The target was the Immunity protein 63 domain-containing protein from Myroides.

Target sequence: MPYLMEKDKEVELKIRNKIAQLVKKVEGVPEEFIPQLNVSNDFASPYIDIGFGGAVYLVVRERGVEYERTYYPEVDLLIKEVFKRIAFQLAVRDEAEQRKNEADYSFDKIEKLQLDYLNKFDLE

Starting minibinder: MTEEEIMAEIRALVEETKNEEVLKYWRQYFLRLGAIASDAGDLELLENVLENFEKLIEKKRAE

Modelled complex:
Amino acid sequence: MPYLMEKDKEVELKIRNKIAQLVKKVEGVPEEFIPQLNVSNDFASPYIDIGFGGAVYLVVRERGVEYERTYYPEVDLLIKEVFKRIAFQLAVRDEAEQRKNEADYSFDKIEKLQLDYLNKFDLE
Amino acid sequence: MTEEEIMAEIRALVEETKNEEVLKYWRQYFLRLGAIASDAGDLELLENVLENFEKLIEKKRAE
Repeated sequence: MPYLMEKDKEVELKIRNKIAQLVKKVEGVPEEFIPQLNVSNDFASPYIDIGFGGAVYLVVRERGVEYERTYYPEVDLLIKEVFKRIAFQLAVRDEAEQRKNEADYSFDKIEKLQLDYLNKFDLE
Repeated sequence: MTEEEIMAEIRALVEETKNEEVLKYWRQYFLRLGAIASDAGDLELLENVLENFEKLIEKKRAE
């Protein structure tokens, strides 16, 4: 078991370091948009669960229901999904702030803003 | 906005969105709104929105 516990810590550190590095590429990312590691919630905020042997999952739970539990075979694949979600949340926030009235929202603008943020994070 | 207007926007969202990943992000967004709702009426509305959203996605996938 010690080898498996050591692997879990190694994976956790790698994820924490990659998220911290990439988040800095965009100023003002709200802390609440960043998934927490090994801190579960039941309020639909995505979180990262690291299991035995360093297995990595992205989990979404709400009011006792697990809506998502996705396995990622590589840390880089998890990080890509995490930042797609951060970028989406930033895009939704920015579109709402730029909207002149509540009836003028644009799904296409949100998708474009998401891509713009993804490019700024420069995942590859 | 009335409930009917909201549901019309949800139909437009599902119909116009081509990228399945984006629909997944919208689902998570609706779940989050429901999780932070403080009014029982708002919670019921958001649960109905989520249910309708999922049904519309299932119908689109079956085509």

All structures and binding effects here came from computation, not measurement.

The L31K mutant scored below the starting design. On binder helix 2, Leu31 had rested against target Tyr67. Lysine kept that contact and reached target Ala44, but the salt bridge from binder Arg27 to target Glu68 was lost. A charged side chain may have fitted this partly nonpolar spot less well.

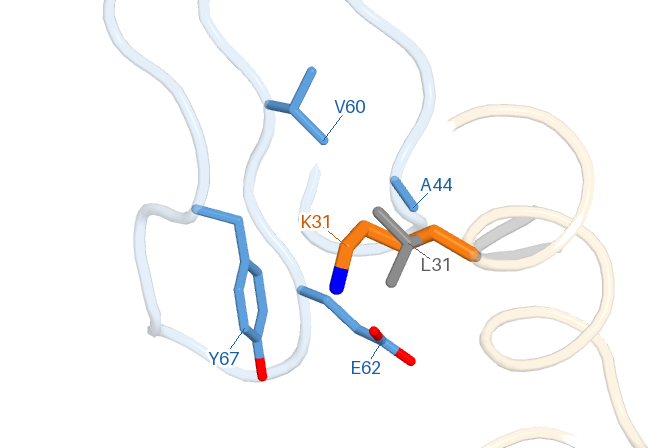
L31K near target Ala44, Val60, Glu62 and Tyr67, with the old side chain gray, the new one orange and target residues blue. Dashes in these pictures mark polar contacts in a single prediction; the text counts only contacts that most of the models share.

L31I was predicted to diminish binding. Isoleucine also touched target Ala44 and Tyr67, and binder Arg27 again lost its salt bridge. Since isoleucine is nonpolar too, leucine's shape probably mattered here.

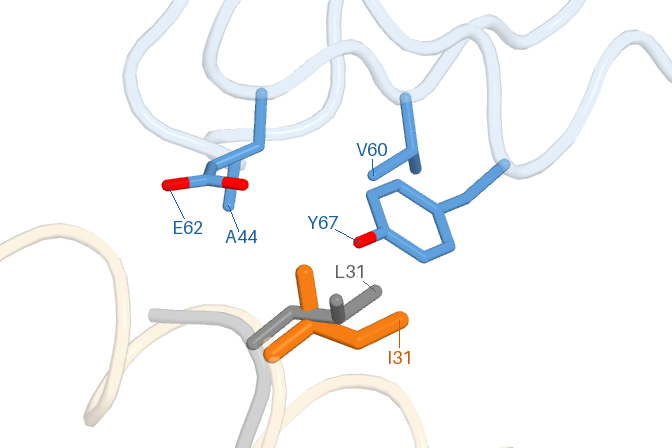
L31I beside target Ala44, Val60, Glu62 and Tyr67.

E9A scored far above the starting design and became the incumbent. On binder helix 1, Glu9 had hydrogen-bonded to target Tyr105, whereas alanine simply lay against it. In this pose, holding a charge beside the ring may have cost more than the bond repaid.

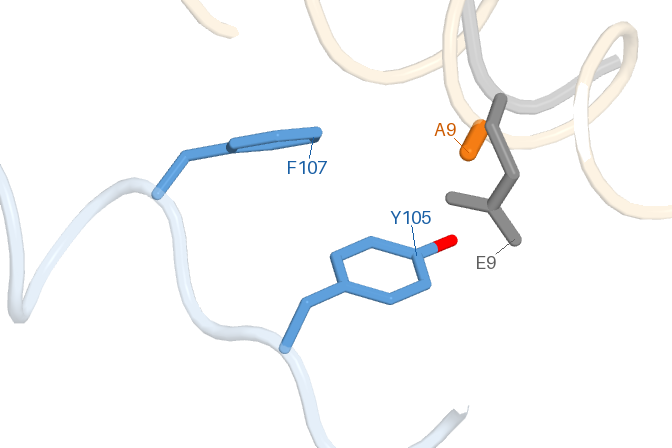
E9A with target Tyr105 and Phe107.

The V22K, E47M mutant scored far below the incumbent. Binder Val22 had only grazed the target, and lysine gained a salt bridge to target Glu111. However, binder Met47 gave up glutamate's bridge to target Arg63, and binder Lys24 lost its own to target Glu81. Neither mutation could be blamed separately.

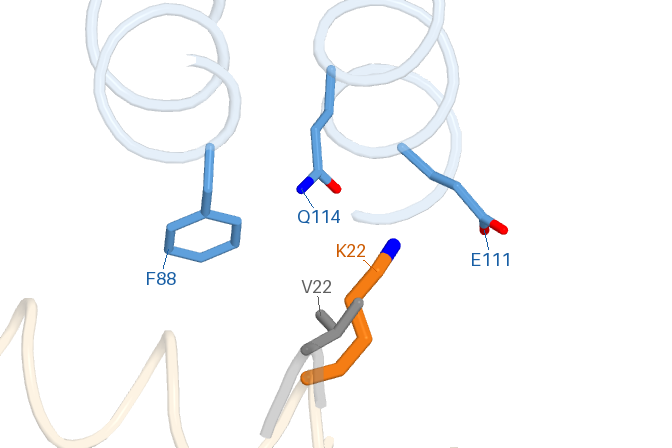
V22K near target Phe88, Glu111 and Gln114.

Together, V22D and Y25Q were predicted to diminish binding sharply. Binder Tyr25 had hydrogen-bonded to target Glu81 while lying against Lys84, Arg85 and Phe88 on the same helix. Of these, glutamine kept only Phe88. Its new hydrogen bond to target Gln114, and a salt bridge from binder Asp22 to target Lys84, apparently could not replace the ring's broad packing.

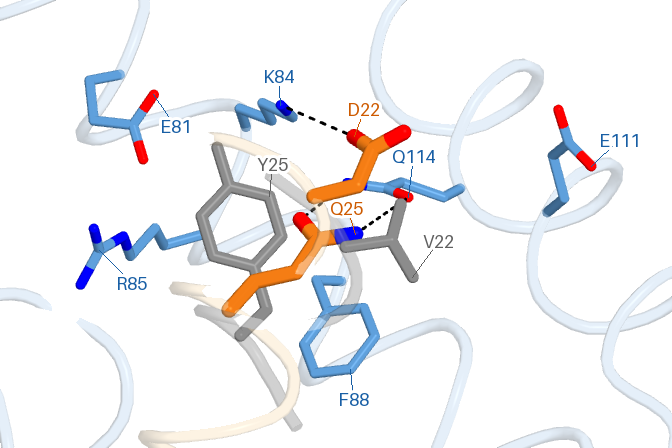
V22D and Y25Q among target Glu81, Lys84, Arg85, Phe88 and Gln114.

K24H with W26F scored far below the incumbent. Histidine lost the salt bridge from binder Lys24 to target Glu81. Binder Trp26 had filled a hydrophobic patch of target Phe88, Phe107 and Ile110, but the pose shifted and the smaller phenylalanine met target Tyr67 instead. Either loss could have contributed.

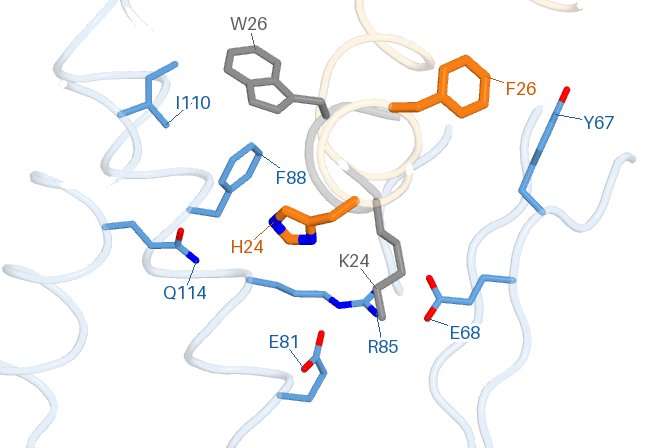
K24H and W26F with target Tyr67, Glu81, Phe88 and Ile110.

The K24V, Y25Q mutant scored far below the incumbent. It had no reliable modelled pose, so new contacts could not be read. Both replaced side chains had engaged target Glu81, suggesting an anchoring role for the pair.

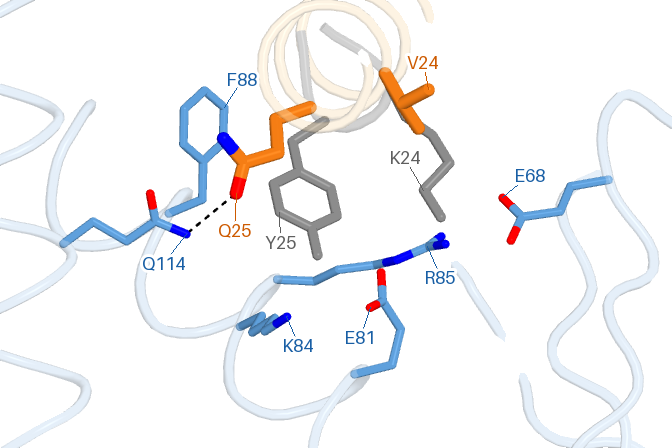
K24V and Y25Q near target Glu81, Lys84, Arg85 and Phe88.

Y29L was predicted to diminish binding. Leucine touched target Val92 just as binder Tyr29 had, so the contacts did not explain the drop.

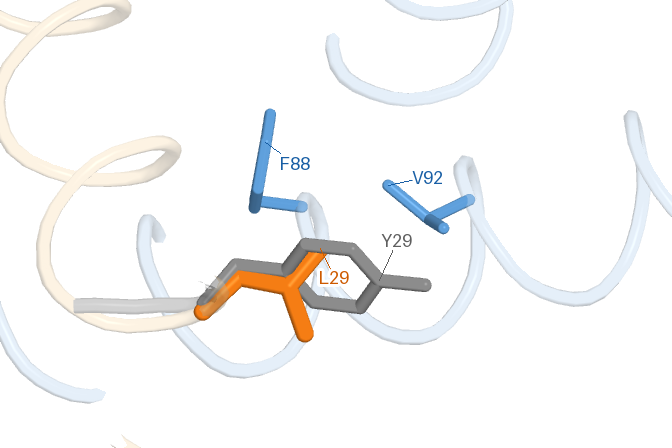
Y29L beside target Phe88 and Val92.

A9E with E54R was predicted to boost binding greatly, and this mutant became the incumbent. The pose shifted: binder residue 9 left target Tyr105, binder Leu13 left target Phe107, and binder Arg11 formed a salt bridge with target Glu62. Because A9E undid the earlier mutation, only E54R separated this design from the start, which credited it with the gain over that sequence. Yet position 54, on binder helix 3, made no lasting target contact before or after. The charge reversal presumably acted indirectly, perhaps by favoring the new pose.

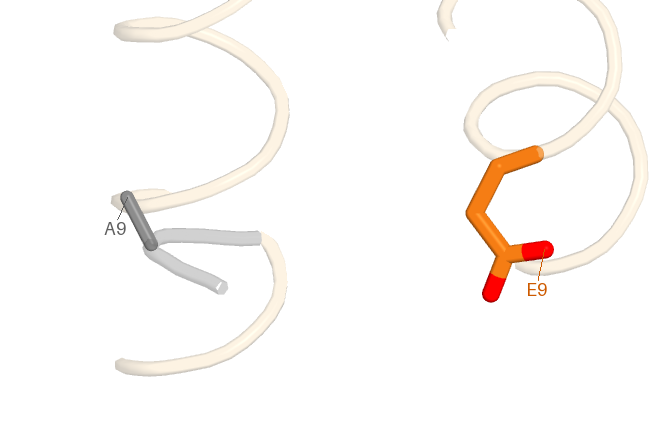
A9E, with the old binder laid onto the new pose and no target residue close enough to draw.

Y29F scored about level with the new incumbent and was not kept. Phenylalanine preserved the packing against target Phe88, Val92 and Tyr105 without the hydrogen bond to Tyr105. Alongside Y29L in the earlier pose, this suggested that the ring mattered more than its hydroxyl.

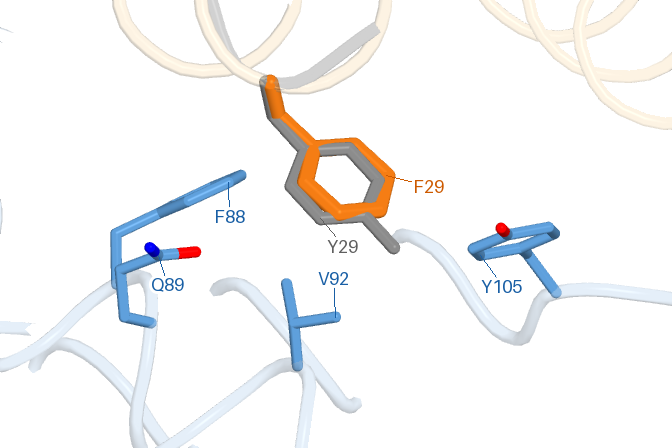
Y29F among target Phe88, Gln89, Val92 and Tyr105.

Combining F30W and L56F was predicted to diminish binding. Tryptophan stayed on target Tyr105, as binder Phe30 had, but binder Phe56 lost leucine's contact with target Phe107. Binder Trp26 also lost a hydrogen bond to target Glu111. The extra bulk may have disturbed a close fit.

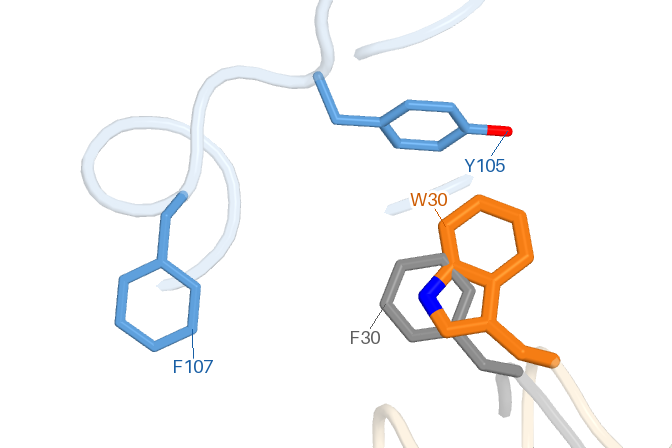
F30W beside target Tyr105 and Phe107.

R32K with N48D left predicted binding about unchanged, and the incumbent stayed. Lysine lay against target Ala44 and Ser45 as arginine had. On binder helix 3, Asp48 lost asparagine's hydrogen bond to the backbone of target Ala103, which therefore seemed dispensable.

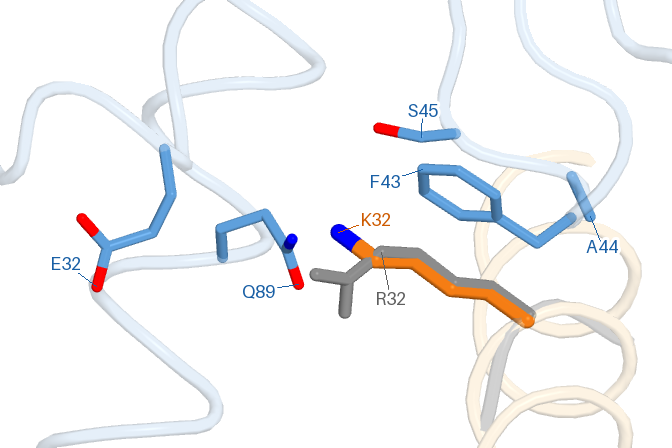
R32K near target Phe43, Ala44 and Ser45.

The N48Y mutant scored on a par with the incumbent and was set aside. Tyrosine kept the bond to target Ala103 and reached target Tyr105, but binder Trp26 lost contact with that ring and binder Asn52 lost its own bond to Ala103. Gains and losses may have cancelled.

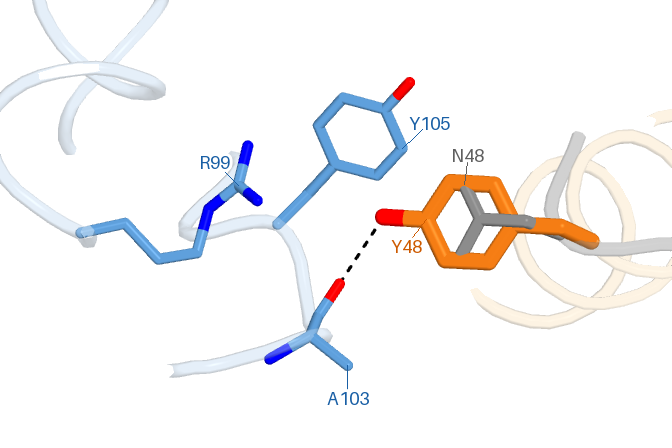
N48Y with target Arg99, Ala103 and Tyr105.

E15D and I36L together made no appreciable difference to predicted binding and were dropped. Neither original binder residue had steadily touched the target. Asp15 merely brushed target Tyr67 and binder Leu36 stayed clear, as might be expected of conservative changes outside the main interface.

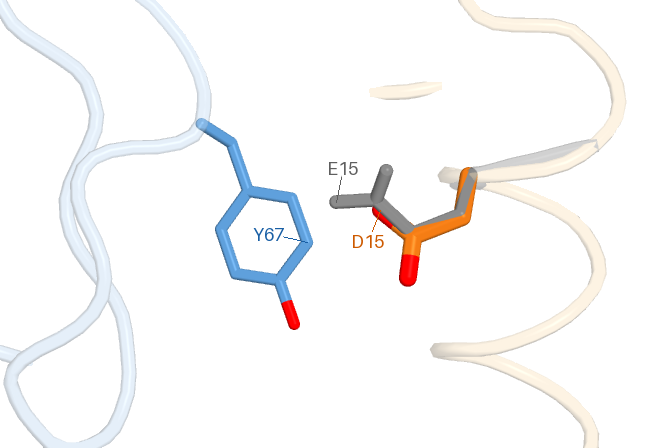
E15D beside target Tyr67.

The R11H, R32H mutant roughly tied with the incumbent, which was retained. Binder His11 replaced the salt bridge to target Glu62 with a hydrogen bond and no longer held a like charge near target Arg63, possibly an even trade. Binder His32 kept the packing on target Ala44 and Ser45 and bonded to the backbone of target Phe43.

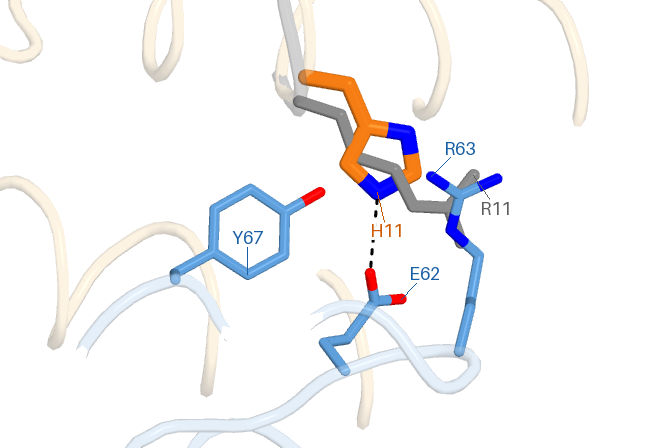
R11H near target Glu62, Arg63 and Tyr67.

Y25G with F30V was predicted to diminish binding severely. Glycine left only a faint touch on target Phe88 where binder Tyr25 had covered the helix face, and valine fell short of target Tyr105. The bridge from binder Lys24 to target Glu81 also went. Removing both rings probably hollowed out the interface.

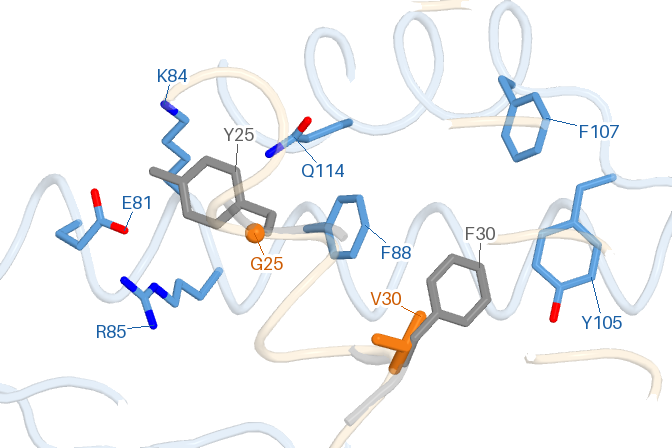
Y25G and F30V with target Glu81, Arg85, Phe88 and Tyr105.

The L45A, E47Q mutant scored about level with the incumbent and was not kept. Neither position, both on binder helix 3, steadily touched the target before or after, which probably explained the tolerance in this pose. Binder Asn48 lost its bond to the backbone of target Ala103, again at no evident cost.

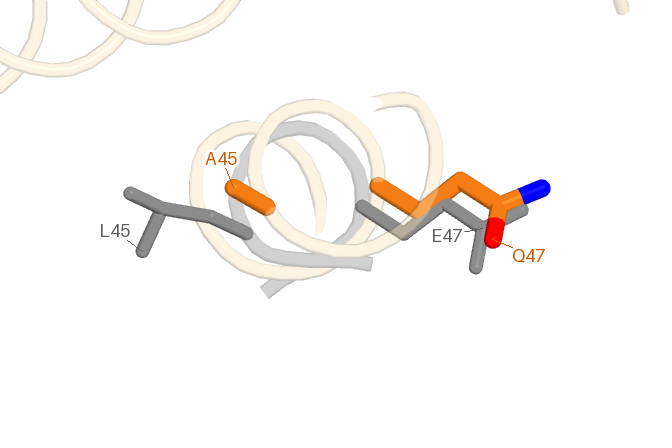
L45A and E47Q, with no target residue close enough to draw.

The F30V, L31R mutant scored far below the incumbent and could not be placed reliably on the target. Binder Phe30 had touched target Tyr105, and binder Leu31 had nestled among target Ala44, Glu62 and Tyr67. Shrinking one and charging the other plausibly spoiled that packing.

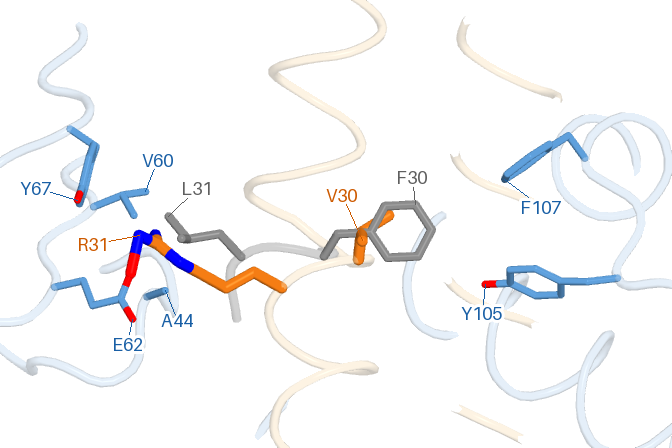
F30V and L31R among target Ala44, Glu62, Tyr67 and Tyr105.

L31K with K60E was predicted to diminish binding greatly. No dependable pose emerged. Lysine at binder position 31 had already been unfavorable in the earlier pose, and K60E put a negative charge where binder Lys60 had paired with target Glu111, so repulsion may have added to the damage.

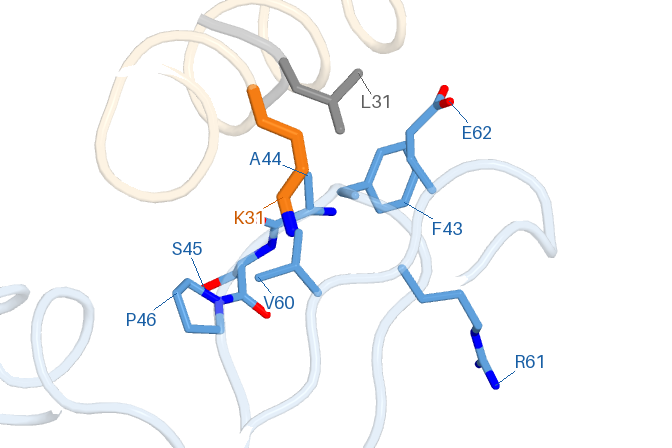
L31K, with the mutant laid onto the earlier design's pose, near target Ala44, Pro46, Val60 and Glu62.

The best design overall was the A9E, E54R mutant, which carried E54R as its only net mutation and scored far above the start.

Final minibinder: MTEEEIMAEIRALVEETKNEEVLKYWRQYFLRLGAIASDAGDLELLENVLENFRKLIEKKRAE

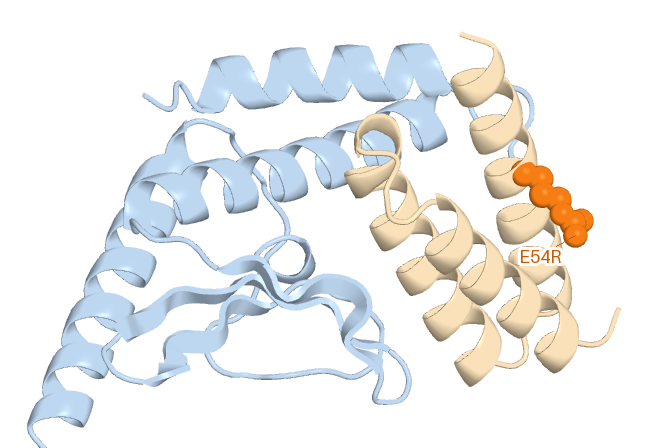
The whole final complex, with the target pale blue, the binder pale orange and the side chain that differs from the start as orange spheres.

The predictions favored an aromatic core on binder helix 2: Tyr25 across target Glu81, Lys84, Arg85 and Phe88; Trp26 against target Phe88, Tyr105, Phe107 and Ile110; tyrosine or phenylalanine at 29 by target Val92; and Phe30 on target Tyr105. Leucine suited binder position 31, beside target Tyr67. Around this core, binder Lys24 paired with target Glu81. With arginine at binder position 54, helix 3 laid Leu56 on target Phe107 and paired its Lys55, Lys59 and Lys60 with target Asp104, Asp108 and Glu111, respectively. Much of this rested on paired mutations or modelled contacts alone, so individual contributions remained uncertain.

In the final pose, binder positions 11, 15, 32, 36, 45, 47 and 48 tolerated the substitutions tried, and extra polar contacts did not ensure a predicted gain. The predictions disfavored removing or shrinking the core rings, enlarging positions 30 and 56 together, putting charge or isoleucine at 31, and combinations that broke the lysine salt bridges to target Glu81 or Glu111.